# Substitutions in a minibinder against a Clostridium DUF4363 domain-containing protein

Target sequence: MKNILTSLGLFLALISFMFYSHIKLNKACIEIIDISENLEELISNEDWEGGYTKAIELIDSVTQSSTPLSLYINHTEFDNISSEAIKLTQYIETTDEEDSLASIHLIKFSAETMLKLQEIRLKNIF

Starting minibinder sequence: HDDDEEEEAEENEIAIDIVEAQIRTETKILKFLAEEIEQLERELDDDDDDEEEKEALEKLIALYYIVYGTVIFDIYILEDLLEELNN

Computed backbone of the complex, before any changes:
């Protein structure tokens, strides 16, 4: 029956989408956290040029991690991280250490929260 | 000091936004599952001619129900977490 094959195909597509989105989200969050930790060290040591370069790397990482499927799940939060990273570059350009560190901490917190939420889901499913 | 309290308030708001976004996504998945289950159950009622196809259809419906139940449970947990964050 064509309807059975269609429904099976949709089921498999849904399962594949869920696994793909989980893997992509986890990878993106881990990368953002790693870059944010490097940024925190650079800014704390007042390495503003290195900090700016790393902040651009952060923006690129968020942009590359945005795929159509991932965006449907977490589009708003990735947009928020991108916006905060852009503000961070402005704080770095004005050597504003306090606001730079605050932006870095918010970015890291956002990625850590998304990652923690995925861990809670896995424990409850499995 | 205002900086610590302001940061904690911003962090809580971020957490609320993330949980709400996840609930919205899983609610869309739940609606899709419910619609497909309803369609498959209508097909089961209409198809009398082939026992093998009926068994395959019943198994597919069971798979959909398993995922449906998992998503409902996950949404319940997320809503409970959201309520804690708002208090």
């Amino acid at each position: 029956m064509k309807n059975i094959l269609t429904s099976l195909g949709l089921f498999l597509a849904l399962i594949s989408f869920m696994f793909y989105s989980h893997i992509k989200l986890n990878k993106a969050c881990i990368e953002i956290i790693d870059i944010s930790e490097n940024l925190e060290e650079l800014i704390s040591n007042e390495d503003w040029e290195g900090g700016y370069t790393k902040a651009i790397e952060l923006i690129d990482s968020v942009t590359q991690s945005s795929t159509p499927l991932s965006l449907y799940i977490n589009h708003t939060e990735f947009d928020n991280i991108s916006s905060e990273a852009i503000k961070l570059t402005q704080y770095i350009e004005t050597t504003d250490e306090e606001d730079s560190l605050a932006s870095i901490h918010l970015i890291k917190f956002s990625a850590e929260t998304m990652l923690k939420l995925q861990e809670i889901r896995l424990k409850n499913i499995f | 000091h205002d900086d610590d309290e302001e940061e904690e308030a911003e962090e809580n708001e971020i957490a609320i936004d993330i949980v709400e976004a996840q609930i919205r996504t899983e609610t869309k998945i739940l609606k899709f599952l419910a619609e497909e289950i309803e369609q498959l159950e209508r097909e089961l009622d209409d198809d009398d001619d082939d026992e093998e196809e009926k068994e395959a259809l019943e198994k597919l419906i069971a798979l959909y129900y398993i995922v449906y139940g998992t998503v409902i449970f996950d949404i319940y947990i997320l809503e409970d977490l959201l309520e804690e964050l708002n208090n």

The site is mostly helical. The 87-residue binder lays two helices against the target's N-terminal stretch (including S7, L10, F11 and L14), the region around Y72, and the C-terminal segment from E98 to I125. All structures and binding outcomes here are computed, not measured. Each variant is made from, and compared with, the working design, the best one so far. Substitutions always refer to the binder.

## The first helix

I14M+E36H ranks worse than the starting design. M14 trades isoleucine's contacts with target F109 and S110 for target N80 and L106. H36 loses glutamate's hydrogen bond to target S7 and only grazes target L10. Either change could be responsible.

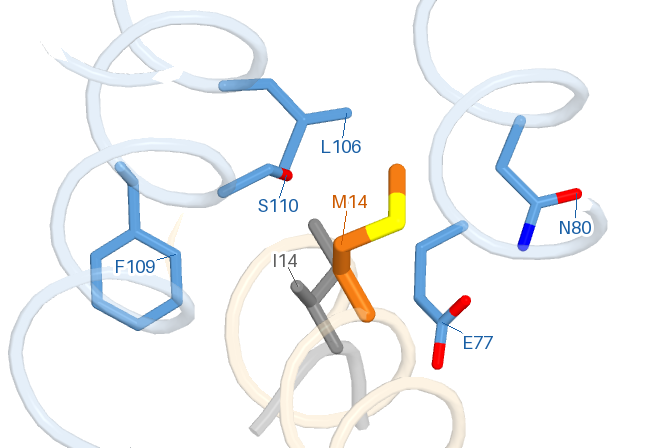
I14M near target L106, F109 and S110, with the old side chain gray, the new one orange and target residues blue. The close-ups each come from a single predicted structure, whose polar contacts are dashed; some don't hold up in repeat predictions, and the text doesn't count them.

I18V+R24S is also a poorer predicted binder. The shorter V18 keeps target E77, T113 and M114 but exchanges S110 for L117, perhaps filling this patch less well. S24 gives up a marginal contact with target T76.

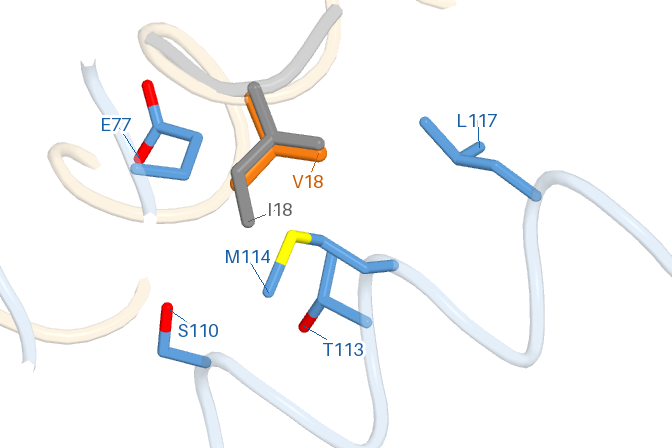
I18V beside target E77, S110, T113, M114 and L117.

## Around the target's N-terminal helix

V19I+L60E ranks far worse, and no reliable complex is predicted. V19 only brushes target L117, whereas L60 rests against target S7 and L8. Burying a carboxylate there is a plausible cost.

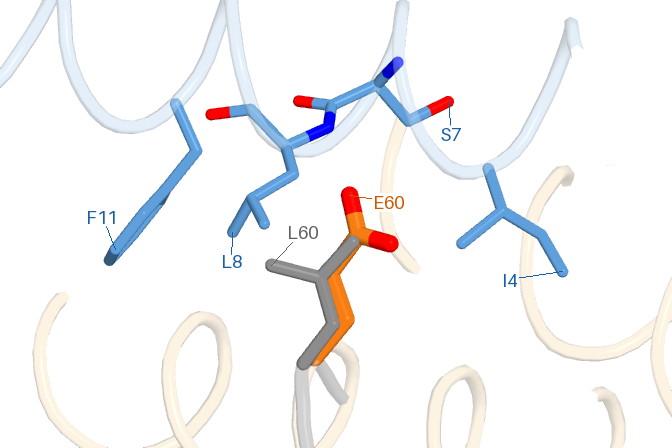
L60E beside target I4, S7, L8 and F11.

L57I+Y64D is expected to be a much weaker binder, again without a dependable pose. L57 contacts target I4, while Y64 lies against target F11 and hydrogen-bonds to the backbone of target S7 and F11. Aspartate probably cannot replace that ring's reach or surface.

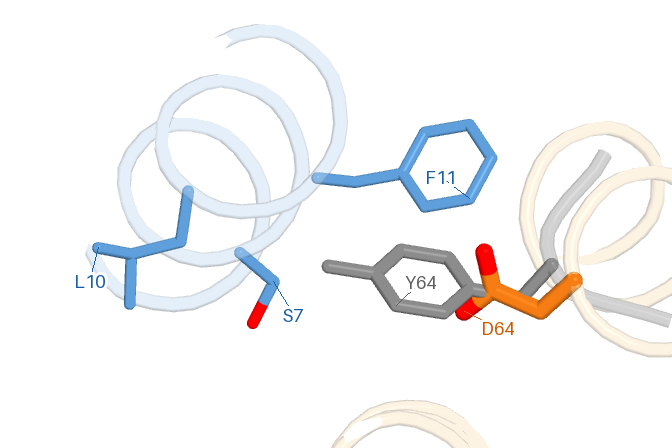
Y64D beside target S7, L10 and F11.

A15P+F32I ranks far worse, and its placement is uncertain. Proline may distort the first helix where A15 skims target F109 and T113, and isoleucine removes the ring that covers target L10 and L14.

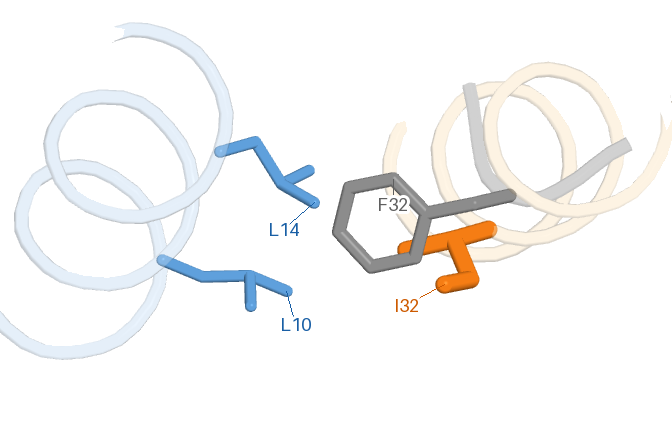
F32I beside target L10 and L14.

F32L+L40F is a much poorer predicted binder, with no trustworthy arrangement on the target. Leucine keeps position 32 hydrophobic but may cover target L10 and L14 less fully, while F40 may crowd target S7, which L40 touches.

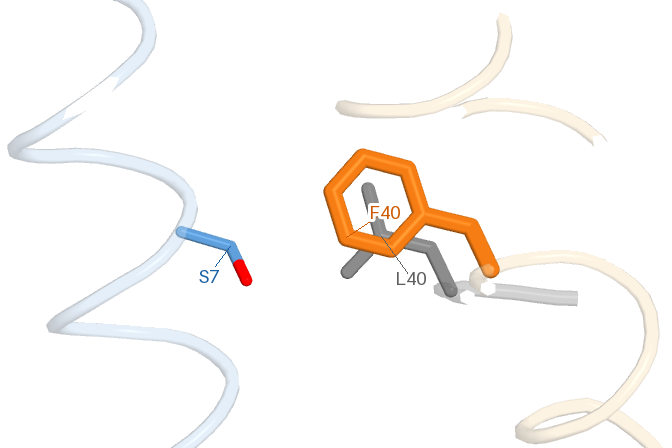
L40F beside target S7.

## The hydrophobic patches at target F11 and F109

A15D+L63K ranks far worse and yields no reliable pose. Both substitutions put charge near an aromatic ring: position 15 borders target F109, and L63 sits against target F11. The cost of stripping water from these charges may explain the result.

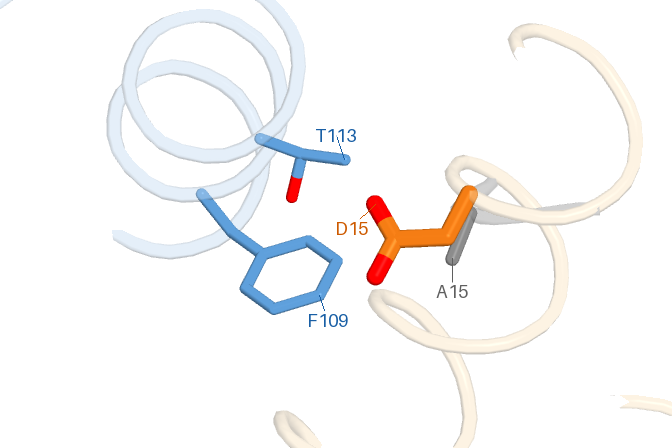
A15D near target F109 and T113, with the variant laid onto the earlier design's pose.

I14V+Y64Q is expected to be a much weaker binder. V14 retains target F109 and S110 and adds L106. Q64 still touches target F11 but loses both backbone hydrogen bonds, and binder F32 loses target L10. Together with Y64D, this suggests a need for tyrosine, though neither variant isolates it.

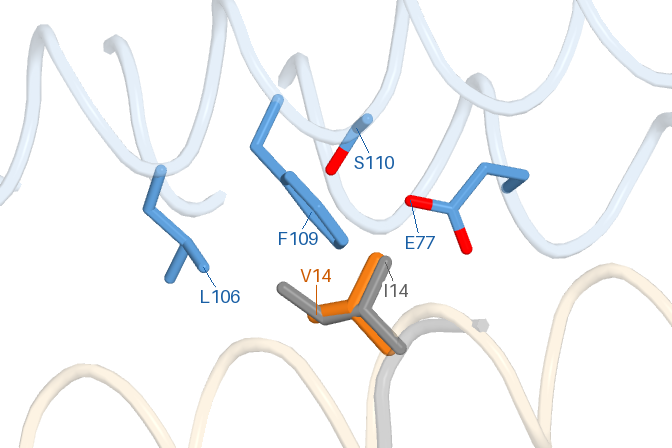
I14V beside target E77, L106, F109 and S110.

E11D+F32R ranks far worse. D11 keeps target F109 and gains a hydrogen bond to target H105, but R32 makes no lasting contact, leaving the leucines that F32 covered. Binder Q22 also loses target L117 and R121. Every replacement of F32 accompanies a large drop, consistent with a preference for the ring, although each comes with a second substitution.

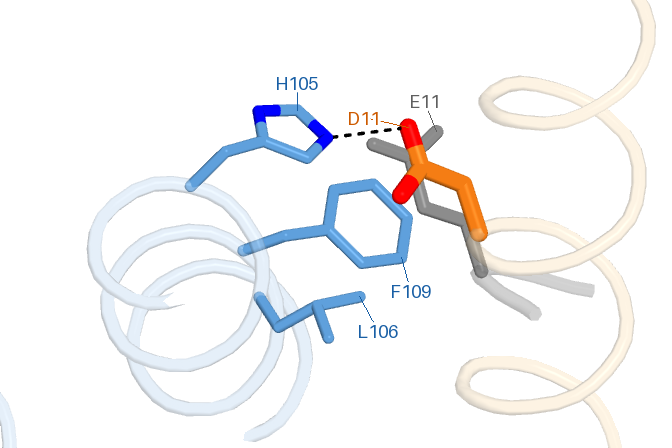
E11D beside target H105, L106 and F109.

E10F+V19F is a far poorer predicted binder, with no dependable pose to inspect. E10 lies against target L106, and V19 at the edge of target L117. Two bulky rings may not fit, but the known contacts do not settle the cause.

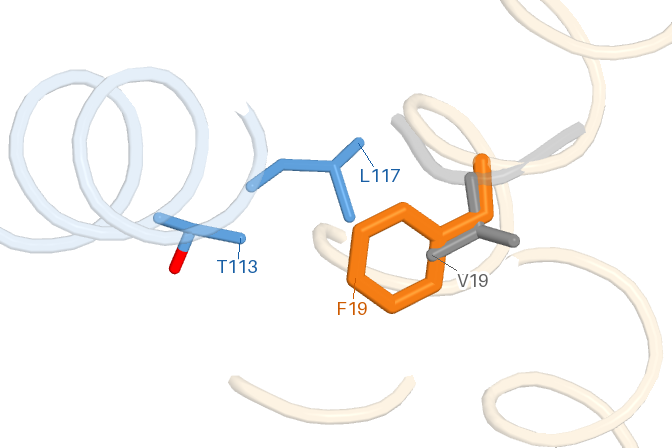
V19F near target T113 and L117, with the variant laid onto the earlier design's pose.

## The two ends of the site

D74Y+L81R is expected to be a stronger binder and becomes the working design. Y74 gives up aspartate's salt bridge with target R121, but its ring meets target I120, R121 and I125, and it hydrogen-bonds to the backbone of target L117. Binder Q22 gains hydrogen bonds to target Y72 and Q118. R81 replaces a leucine that skimmed target L117 and sits near the like-charged target K116, so Y74 is the likelier, though unproven, source of the gain.

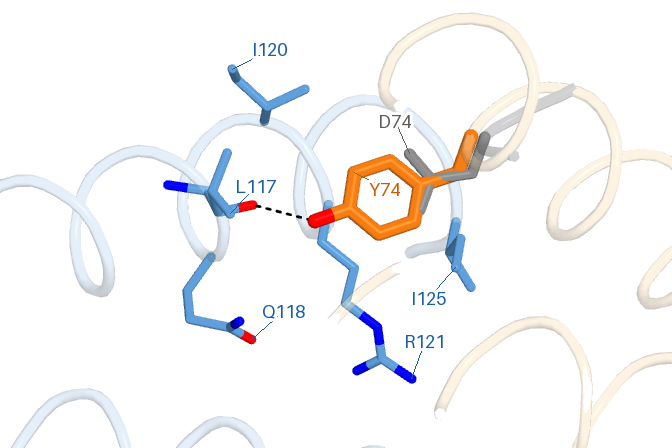
D74Y beside target L117, Q118, I120, R121 and I125.

E43D+Y74F ranks about the same and is not carried forward. F74 retains the ring contacts with target I120, R121 and I125 without the backbone hydrogen bond. The shorter D43 loses glutamate's hydrogen bond to target N3. Neither bond appears essential.

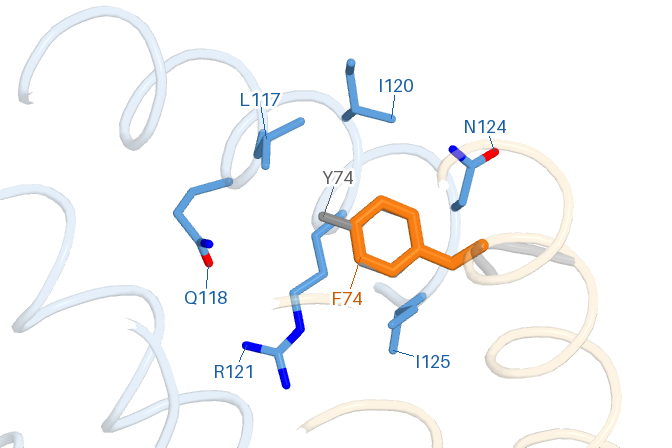
Y74F beside target L117, I120, R121 and I125.

E43K+L60Y ranks far worse, with no credible complex. K43 reverses the charge beside target N3, and Y60 adds bulk against target S7 and L8. With the L60E variant, this suggests that position 60 suits a medium-sized, nonpolar side chain.

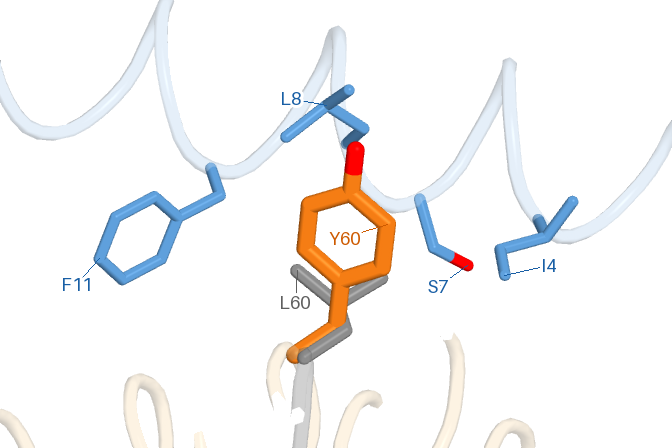
L60Y near target I4, S7, L8 and F11, with the variant laid onto the earlier design's pose.

L63K+Y74S is a much poorer predicted binder. K63 still touches target F11, but S74 has no persistent target contact, and binder Q22 loses its hydrogen bond to target Y72. Losing the ring is a plausible cause, yet L63K appears in an earlier large drop and may also contribute.

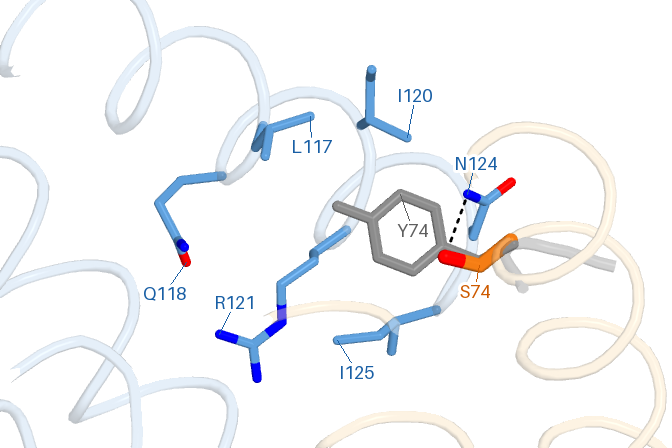
Y74S beside target L117, I120, R121 and I125.

D4P+T70K ranks better and becomes the working design. Position 4 has no stable target contact before or after, and K70 meets target I125 as threonine did. The only new proximity is between like charges, binder D2 and target E98, so the contacts do not explain the gain.

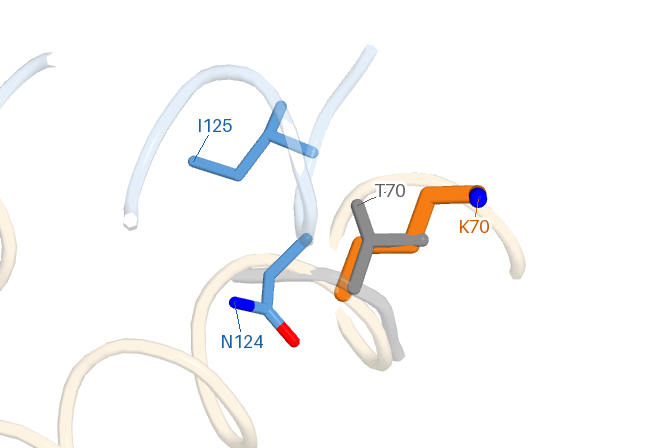
T70K beside target N124 and I125.

T25N+Y74F leaves the ranking essentially unchanged and is not kept. N25 loses threonine's hydrogen bond to the backbone of target Y72 but touches target Y72 and I73. F74 again preserves the ring contacts, suggesting that they matter more than the hydroxyl.

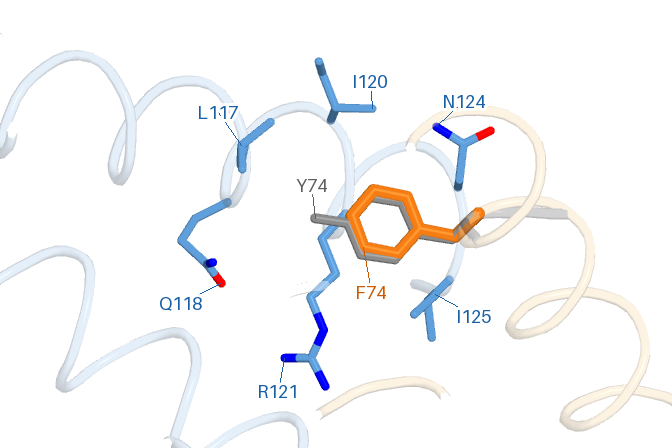
Y74F beside target L117, I120, R121, N124 and I125.

## The final design

The best design carries D4P+T70K+D74Y+L81R. It is a better predicted binder than the start, and its modelled interface is confident.

Final sequence: HDDPEEEEAEENEIAIDIVEAQIRTETKILKFLAEEIEQLERELDDDDDDEEEKEALEKLIALYYIVYGKVIFYIYILEDRLEELNN

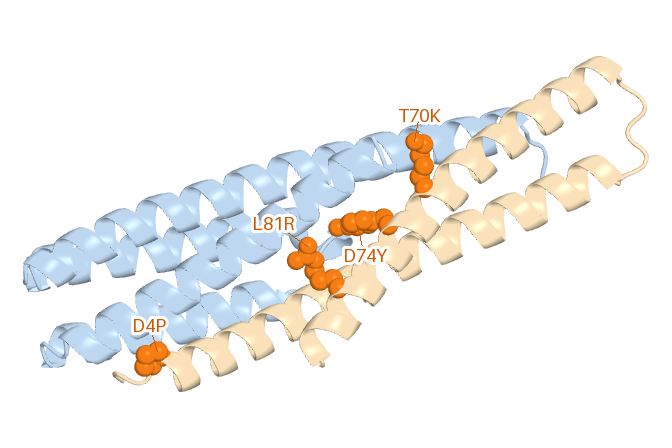
The final complex, with the target pale blue, the binder pale orange and side chains that differ from the start as orange spheres.

## What the target wants

Because substitutions come in pairs, these preferences are inferences. Along the target's N-terminal helix, the predictions favor keeping binder F32 over target L10 and L14, L60 against target S7 and L8, and L63 and Y64 around target F11, with tyrosine also bonding to the backbone.

At the target's C-terminal segment, they favor an aromatic ring at binder position 74, tyrosine or phenylalanine, against target I120, R121 and I125. They also favor retaining binder I14 and I18 along target F109 to M114, with small nonpolar residues at binder positions 15 and 19. The hydrogen bonds from binder positions 25, 43 and 74 look dispensable.

The predictions argue against charge at binder positions 15, 32, 60, 63 and 64, proline within the first helix at 15, extra bulk at 19, 40 or 60, and replacing the rings at 32, 64 or 74 with nonaromatic side chains.